User: What surface does this antibody Fv cover on NADPH-dependent 7-cyano-7-deazaguanine reductase from Aquifex aeolicus?

Target: MEAKEKKYGEIEIEKAQLEAWPNPNPERDYMIEITFPEFTCLCPRSGYPDFATIKIRYIPDKYIVELKSLKLWLNKFRNRYISHEAATNEIYQALYDLLKPRFLEVVGDFHPRGNVHTVVRVRSDENYG

Starting Fv: VH: QVQLVQSGAEVKKPGSSVKVSCKASGGNRRLIAISWVRQAPGQGLEYLGYILIFIGATRYNQKFKGRVTITADKSTSTAYMELSSLRSEDTAVYYCARENHTPTSATPLAYWGQGTMVTVSS VL: DVVMTQSPLSLPVTLGQPASISCRSSQSLQTVLGTNLLYWFQQRPGQSPRRLIYKASNRDSGVPDRFSGSGSGTDFTLKISRVEAEDVGVYYCMQDRQSPYTFGQGTKLEIK

Structure prediction before any mutation:
């Protein structure tokens, strides 16, 4: 990698890690909804770009995600070869491990290809036990 | 290296109050969450609540709401637990504990203070 | 609150022999992705609790490999393959699936 040729945004994305902040209202349940409309990754079979809207809904416990870090971290996927299902599950797992929220839902709403529209949904809800 | 250091033992009369401190060092200062757990002599462990030191936000175990007050001084990374209207059954060792928090994981009660014995007797 | 039930409550063991402690929860501790939010603690006489196992089966740093955790859902086990004198103390399970944290009653391990 030619470091002196890198743009400011490229450097920020390379260094990005998900960050947490303290929840200012841990005594009550409330829903946070984050939409990231320009998610992209690469199809592992063809190498063509995949496009998606990532929707994140969670009820925080101790921690909330810092939004700039989330934006940069999601942009790390832009050059990754990863399936729709794997990407959505990886985002879910990273957020769950960082935040340990009372509820988490991650939706990968992928742009249709060949008349097929894939929506991947991962939830922590009460049905699992 | 994460460390939790608590204030010393206290002897109190019924009806009074006690305030125990817990100084946290190490780790990400913004994310210090201190939980309080007590243990009566010969008994098990009982969770009281937690505080996020940096912002002072708290969550209590409902069982103790109204008698327990948890506060913090973020400049010294110190949490305080105050228990009011003391009764003989409040005699216990009071522990503070903290999560192991990394960018990829948060796991509960990983680090414990040494404990503070609070004795309530007339 | 999630009720955590340990058995046995008293466990006399001969040095060098295995020990097994059971913990049951009133609700499943398993998340949708299969993680079990159950934790094991050891409290030696006169000491603070020490976490041994996180997420049902993972040993914390510095915990001897004779300790192992297993189980899923509502049933969990802590095993010590060969009990040593330093293992004397009380063992607690705890859940972090739902607020508040709740602990089992404790299992007192003693050398007979």
């Amino acid at each position: 990698m030619e470091a002196k040729e890198k743009k400011y945004g490229e450097i920020e994305i390379e260094k990005a890690q998900l960050e947490a902040w303290p929840n200012p209202n841990p005594e009550r349940d409330y829903m946070i909804e984050i939409t990231f409309p320009e998610f992209t990754c690469l199809c592992p079979r063809s190498g063509y770009p995949d496009f998606a809207t990532i929707k994140i809904r969670y009820i925080p416990d101790k921690y909330i995600v810092e939004l700039k870090s989330l934006k940069l971290w999601l942009n790390k996927f832009r050059n990754r070869y990863i399936s729709h299902e794997a990407a959505t599950n990886e985002i879910y797992q990273a957020l769950y491990d960082l935040l340990k929220p009372r509820f988490l839902e991650v939706v990968g709403d992928f742009h249709p290809r060949g008349n097929v529209h894939t929506v991947v949904r991962v939830r922590s809800d009460e049905n699992y036990g | 290296q994460v460390q939790l250091v608590q204030s010393g033992a206290e002897v109190k009369k019924p009806g009074s109050s006690v305030k125990v401190s817990c100084k946290a060092s190490g780790g990400n200062r913004r994310l210090i969450a201190i939980s309080w757990v007590r243990q009566a002599p010969g008994q098990g462990l009982e969770y009281l609540g937690y505080i996020l030191i940096f912002i002072g936000a708290t969550r209590y175990n409902q069982k103790f709401k109204g008698r327990v007050t948890i506060t913090a001084d973020k400049s010294t990374s110190t949490a305080y637990m105050e228990l009011s209207s003391l009764r003989s059954e409040d005699t216990a060792v009071y522990y503070c504990a903290r999560e192991n928090h990394t960018p990829t994981s948060a796991t509960p009660l990983a680090y414990w203070g040494q404990g503070t014995m609070v004795t309530v007797s007339s | 609150d999630v009720v955590m039930t340990q058995s046995p409550l008293s466990l006399p063991v001969t040095l060098g022999q295995p020990a097994s402690i059971s913990c049951r929860s009133s609700q499943s501790l398993q998340t949708v992705l299969g993680t079990n939010l159950l934790y094991w603690f050891q409290q030696r006489p006169g000491q603070s609790p020490r976490r041994l196992i996180y997420k049902a089966s993972n040993r914390d740093s510095g915990v001897p490999d004779r300790f192992s955790g297993s189980g899923s859902g509502t049933d969990f086990t802590l095993k010590i393959s060969r009990v040593e004198a330093e293992d004397v103390g009380v063992y607690y399970c705890m859940q972090d699936r739902q607020s508040p944290y709740t602990f089992g009653q404790g299992t007192k391990l003693e050398i007979k």

Model: The heavy chain (HC) covers a proline-rich stretch from A20 to E27, plus D61, K62 and Y63. The light chain (LC) meets the helix bearing Y92 and Y96, and nearby K100. Binder residues carry HC or LC; unprefixed residues are the target's. Numbering is sequential along each chain. All structures and outcomes here are computed, with no experimental confirmation.

User: What does the first round, HC R30->I / LC L33->F, do?

Model: HC R30 rests on W21 and P22, and LC L33 on Y92 and Q93. The pair is predicted to be neutral, so the start remains the current lead. Isoleucine keeps arginine's contacts, suggesting they need no charge, while phenylalanine trades Q93 for N89 and V122.

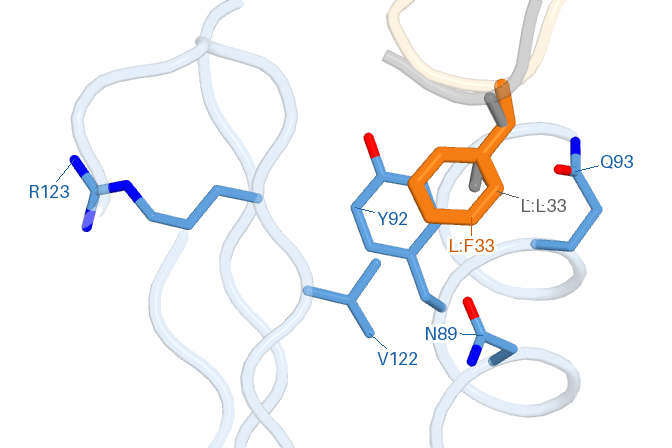
LC L33->F near Y92, Q93 and V122, with the old side chain gray, the new orange and target residues blue. Dashes in these pictures mark polar contacts in a single prediction; a bond that most other predictions lack is treated as absent in the text.

User: And HC R30->I / LC R97->L?

Model: HC R30 lies against W21 and P22; LC R97 grazes S124. Predicted affinity holds level, and neither swap is kept. Isoleucine again preserves the packing, and leucine only brushes Y96.

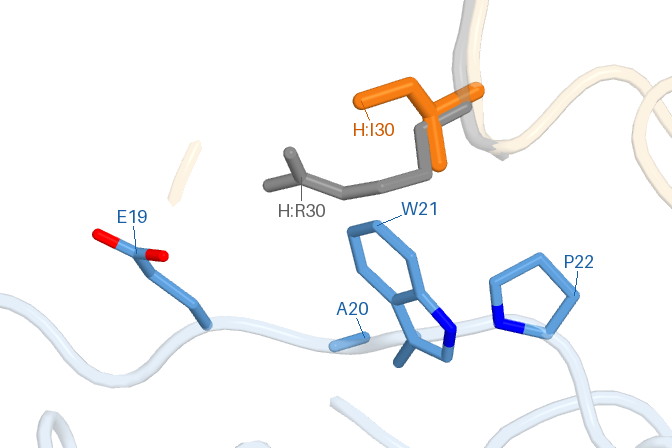
HC R30->I beside W21 and P22.

User: What about HC R59->M / HC H101->F / HC T102->F?

Model: HC R59 hydrogen-bonds to P26's backbone and E27, HC H101 touches Y63, and HC T102 has no regular partner. The calculation disfavors the set. HC F101 still meets Y63, but methionine loses those bonds, a plausible cause.

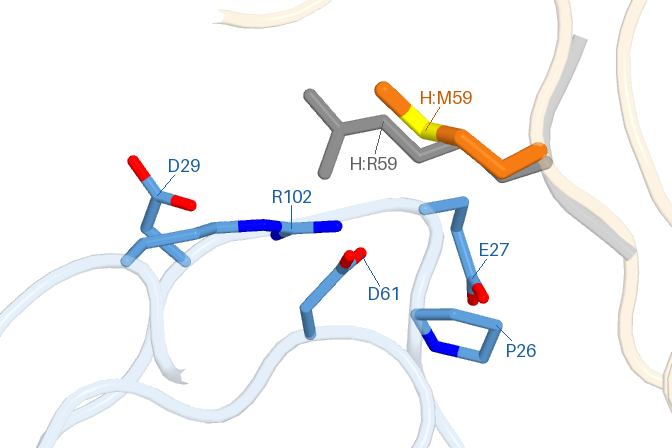
HC R59->M near P26, E27 and R102.

User: How does HC S105->G / LC L33->F fare?

Model: HC S105 skims D97, and LC L33 sits on Y92 and Q93. Predicted affinity falls, and no reliable pose emerges. Since the phenylalanine is tolerated in the first round, glycine may be loosening CDR-H3, though it is not tested alone.

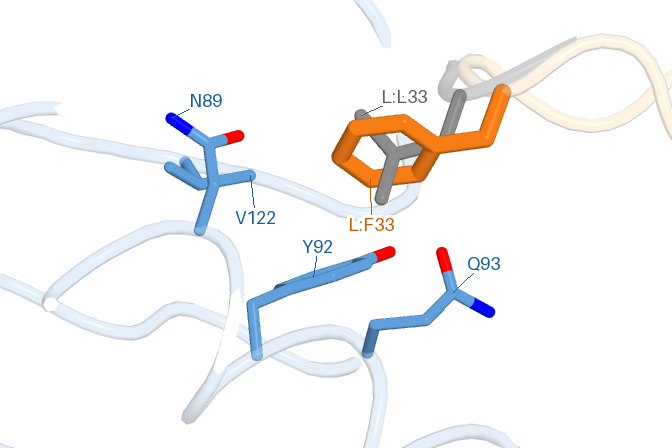
LC L33->F with N89, Y92, Q93 and V122.

User: And HC A57->V / LC T31->L?

Model: HC A57 contacts P26, and LC T31 contacts Y96. This is probably a predicted loss. Both contacts persist and valine adds P24, but HC Y50 loses P26 and its bond to D61, perhaps through crowding.

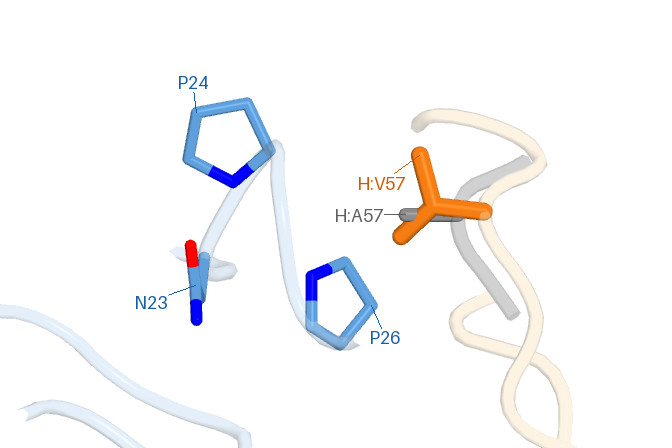
HC A57->V beside P24 and P26.

User: What happens with HC A106->T / LC Q30->L?

Model: HC A106, in CDR-H3, bonds backbone to backbone with D97; LC Q30 makes no lasting contact. The predicted gain is large, and this becomes the current lead. Threonine keeps that bond, adds hydrogen bonds to the D97 and L98 backbones, and leans on K100, although LC K55 loses its salt bridge to D97. A small hydroxyl side chain capping the helix end likely explains the gain, but the swaps are not separated.

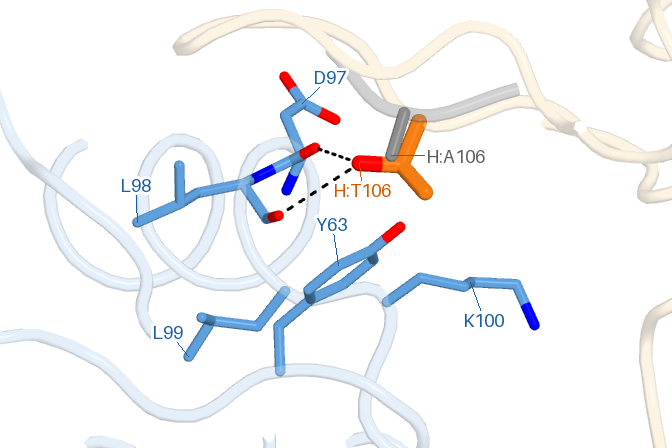
HC A106->T among D97, L98 and K100.

User: What about HC L52->H / LC R97->N?

Model: HC L52 touches P22, N23 and K62, while LC R97 now bonds to S124's backbone. The calculation shows no preference, so the current lead stays. Histidine bonds to K62's backbone and asparagine lets go of S124, possibly an even trade.

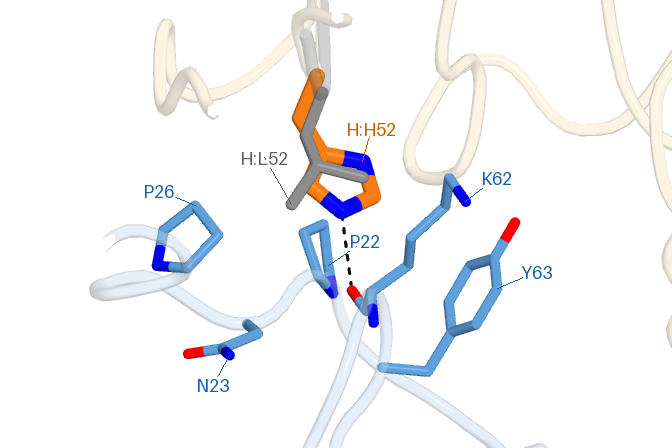
HC L52->H near P22, K62 and Y63.

User: And HC R30->L / HC P103->L?

Model: HC R30 covers W21 and P22; HC P103 lightly touches Q17, L18 and L98. Together they are predicted to be deleterious swaps. HC L30 retains the packing and HC L103 meets Q17, but HC T106 loses a bond to D97. Removing proline may reshape CDR-H3.

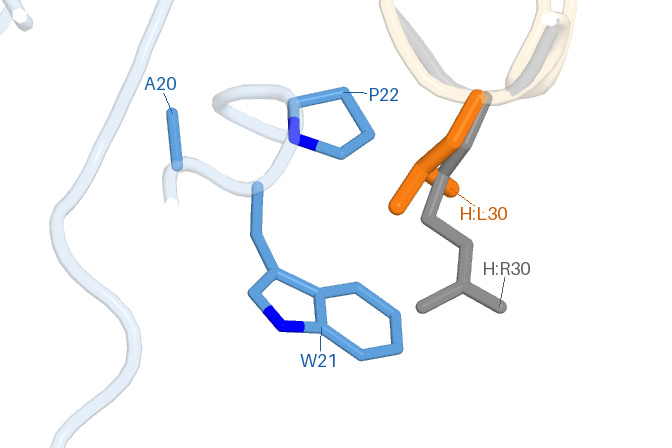
HC R30->L beside W21 and P22.

User: What comes of HC L31->I / HC T58->A?

Model: HC L31 nestles against A20, W21 and Y63, its backbone bonding to Y63; HC T58 grazes P26 and E27. Predicted affinity falls sharply. Isoleucine loses A20 and that bond, whereas alanine keeps the faint contacts. Branching next to the backbone may fit poorly here.

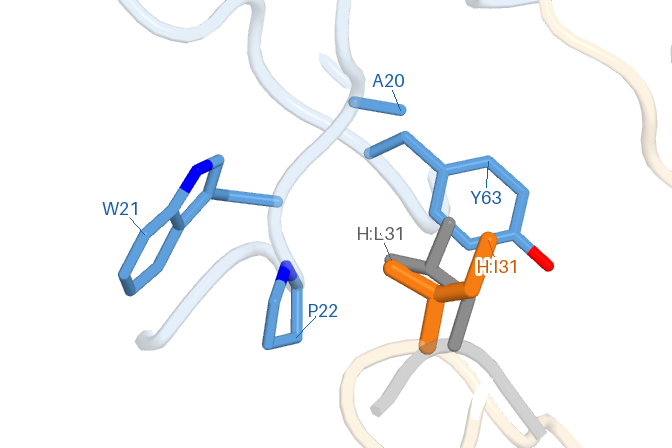
HC L31->I near A20, W21 and Y63.

User: And HC R30->W / HC T106->Y?

Model: HC R30 meets W21 and P22, and HC T106 bonds to D97 and L98. The predicted effect is neutral, leaving the current lead in place. Tryptophan holds only W21. Tyrosine spreads over Y63 and L98 through K100, bonding to L99 and K100, which may compensate for threonine's bonds.

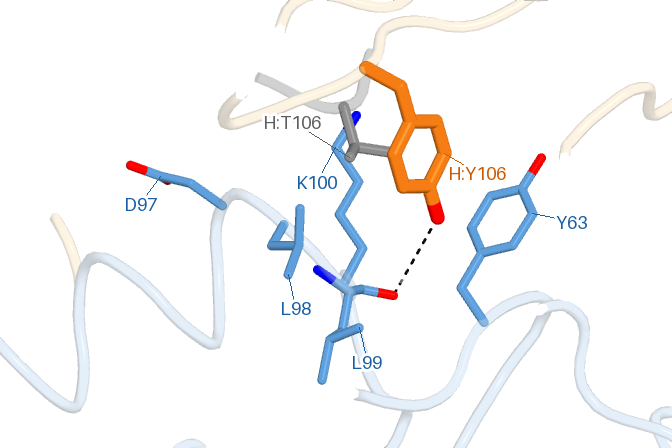
HC T106->Y among Y63, L98, L99 and K100.

User: How about HC R29->L / HC R30->I / HC A57->G?

Model: HC R29 lacks a stable contact, HC R30 lies on W21 and P22, and HC A57 on P24 and P26. Predicted affinity rises slightly, making this the current lead. Isoleucine keeps the packing, glycine just brushes P26, and HC T58 gains a backbone bond with E27. Glycine may let CDR-H2 settle closer, though no swap can be singled out.

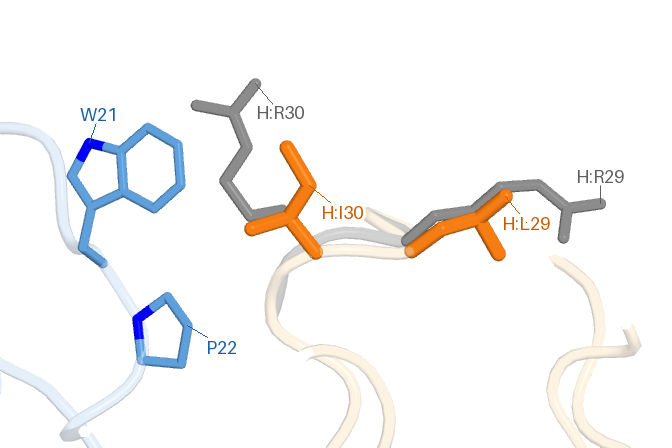
HC R30->I / HC R29->L with W21 and P22.

User: And LC Q27->L / LC R97->L?

Model: LC Q27 has no consistent partner; LC R97 bonds to S124's backbone. The pair is slightly favored by the calculation and joins the current lead. Neither leucine engages the target steadily, and although LC L37 regains K100, the contacts offer no clear explanation.

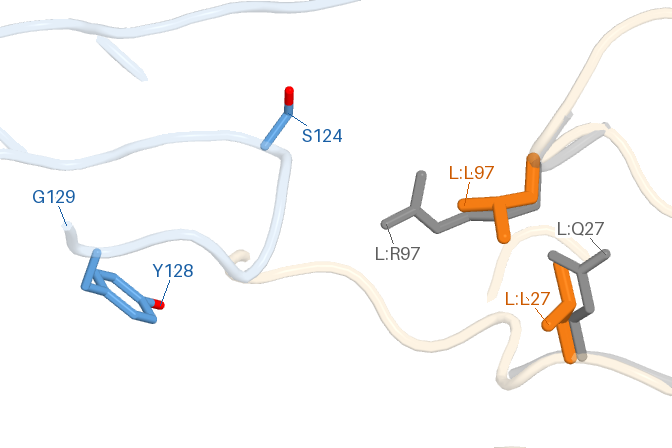
LC R97->L / LC Q27->L with S124 and Y128.

User: What does HC L29->E / LC V32->I do?

Model: HC L29 makes no persistent contact, while LC V32 touches Y92 and V122. Predicted affinity hardly moves, and neither is adopted. Glutamate stays unengaged, isoleucine drops V122, and LC Y101 loses its bond to K62, apparently at little cost.

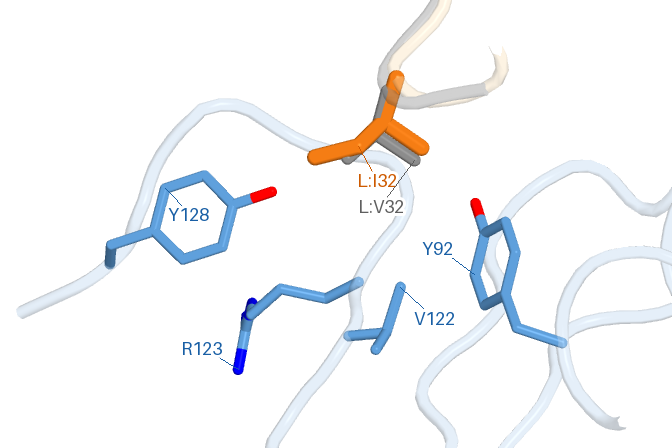
LC V32->I near Y92 and V122.

User: And HC R59->F / HC S105->N?

Model: HC R59 bonds to P26's backbone and now forms a salt bridge with D29; HC S105 skims D97. A large predicted loss follows, with no dependable placement of the binder. Phenylalanine can make neither polar interaction, a likely cause that echoes the methionine round, though asparagine may contribute.

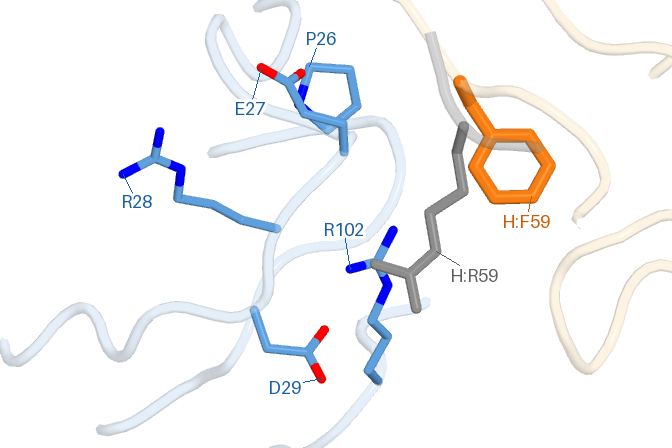
HC R59->F near P26, D29 and R102.

User: What about HC L31->M / HC E99->Q / HC S105->Y?

Model: HC L31 contacts A20 through P22 and Y63, HC E99 pairs with K62 and bonds to Y63, and HC S105 brushes D97. The calculation strongly disfavors this round. Methionine loses W21, glutamine loses K62, and HC T106 loses its D97 bonds, while tyrosine stays marginal. The missing salt bridge is one plausible cause.

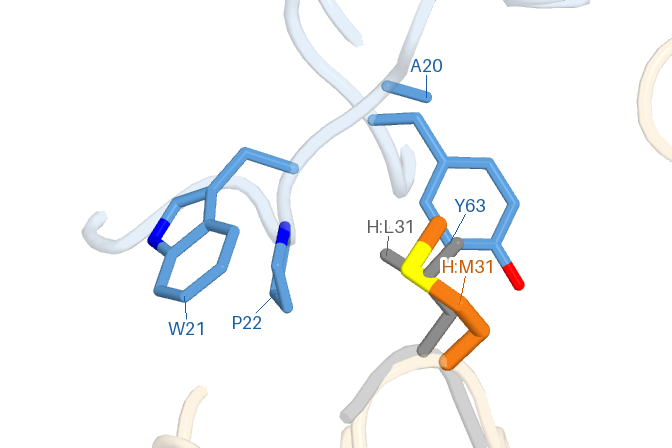
HC L31->M among A20, W21, P22 and Y63.

User: And HC L52->T / LC L33->M?

Model: HC L52 touches P22, P26 and K62; LC L33 lies along Y92, Q93 and Y96. These swaps are predicted to be neutral and are not retained. Threonine keeps only P22 and methionine gives up Y96, suggesting both positions have some latitude.

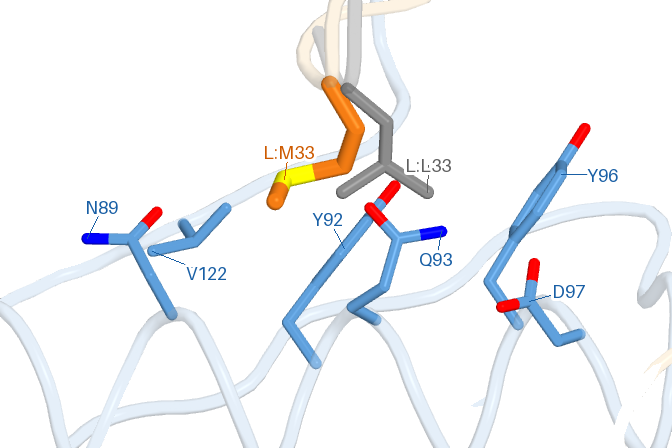
LC L33->M beside Y92, Q93 and Y96.

User: How does HC Y50->L / HC E99->L fare?

Model: HC Y50 presses on P26 and K62 and bonds to D61 and R102; HC E99 holds K62 and Y63. Predicted affinity falls steeply, and the pose becomes uncertain. Leucines offer neither hydroxyl nor charge, probably leaving this charged patch unsatisfied.

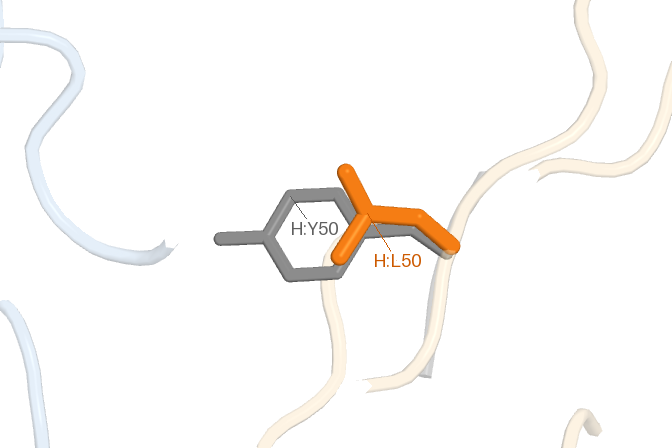
HC Y50->L, with the old binder overlaid on the new pose.

User: And HC L31->A / HC I55->Y / HC T58->A?

Model: HC L31 meets A20 through P22 and Y63, HC I55 covers P22 and P24, and HC T58's backbone bonds to E27. The set is predicted to be highly deleterious, with no trustworthy pose to interpret. Lost leucine packing or tyrosine's bulk could be responsible.

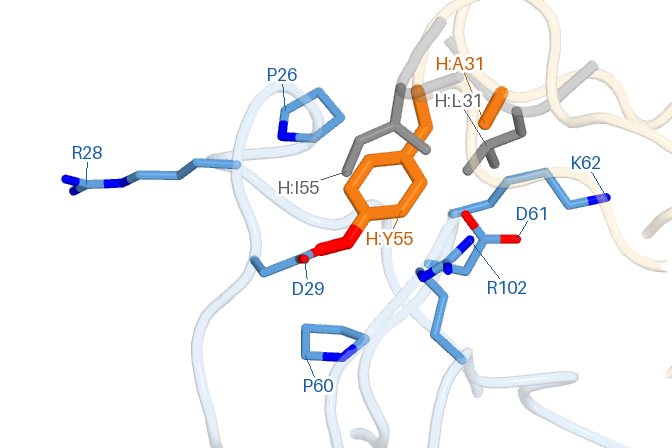
HC I55->Y / HC L31->A, with the old binder overlaid on the new pose and P26, D61 and K62 drawn.

User: Which design is best overall, and what does this target want?

Model: The design from round twelve, with a large predicted gain over the start. It carries HC R29->L / HC R30->I / HC A57->G / HC A106->T / LC Q27->L / LC Q30->L / LC R97->L, and its interface is modelled confidently.

Final Fv: VH: QVQLVQSGAEVKKPGSSVKVSCKASGGNLILIAISWVRQAPGQGLEYLGYILIFIGGTRYNQKFKGRVTITADKSTSTAYMELSSLRSEDTAVYYCARENHTPTSTTPLAYWGQGTMVTVSS VL: DVVMTQSPLSLPVTLGQPASISCRSSLSLLTVLGTNLLYWFQQRPGQSPRRLIYKASNRDSGVPDRFSGSGSGTDFTLKISRVEAEDVGVYYCMQDLQSPYTFGQGTKLEIK

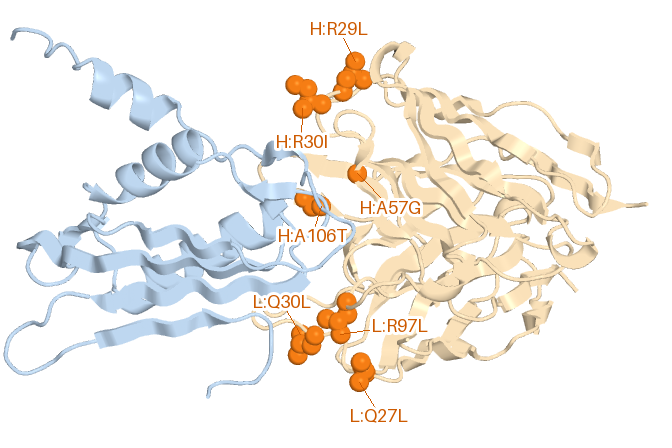
The whole final complex, with the target pale blue, the binder pale orange and side chains changed from the start as orange spheres.

The predictions favor a polar core: HC E99 paired with K62, HC Y50 bonding to D61 and R102, HC R59 reaching P26 and D29, and LC D96 paired with K100. At the helix end they favor HC T106, with tyrosine a comparable option. Around this core they favor nonpolar packing, with HC L31 against W21 and Y63, HC I55 on the prolines, and LC V32 and LC L33 on Y92. HC positions 30 and 52 appear more accommodating.

Because the swaps come in groups, individual roles remain inferences. Still, the predictions argue against stripping polar groups from the core, replacing HC L31, or disturbing CDR-H3 at HC P103 and HC S105.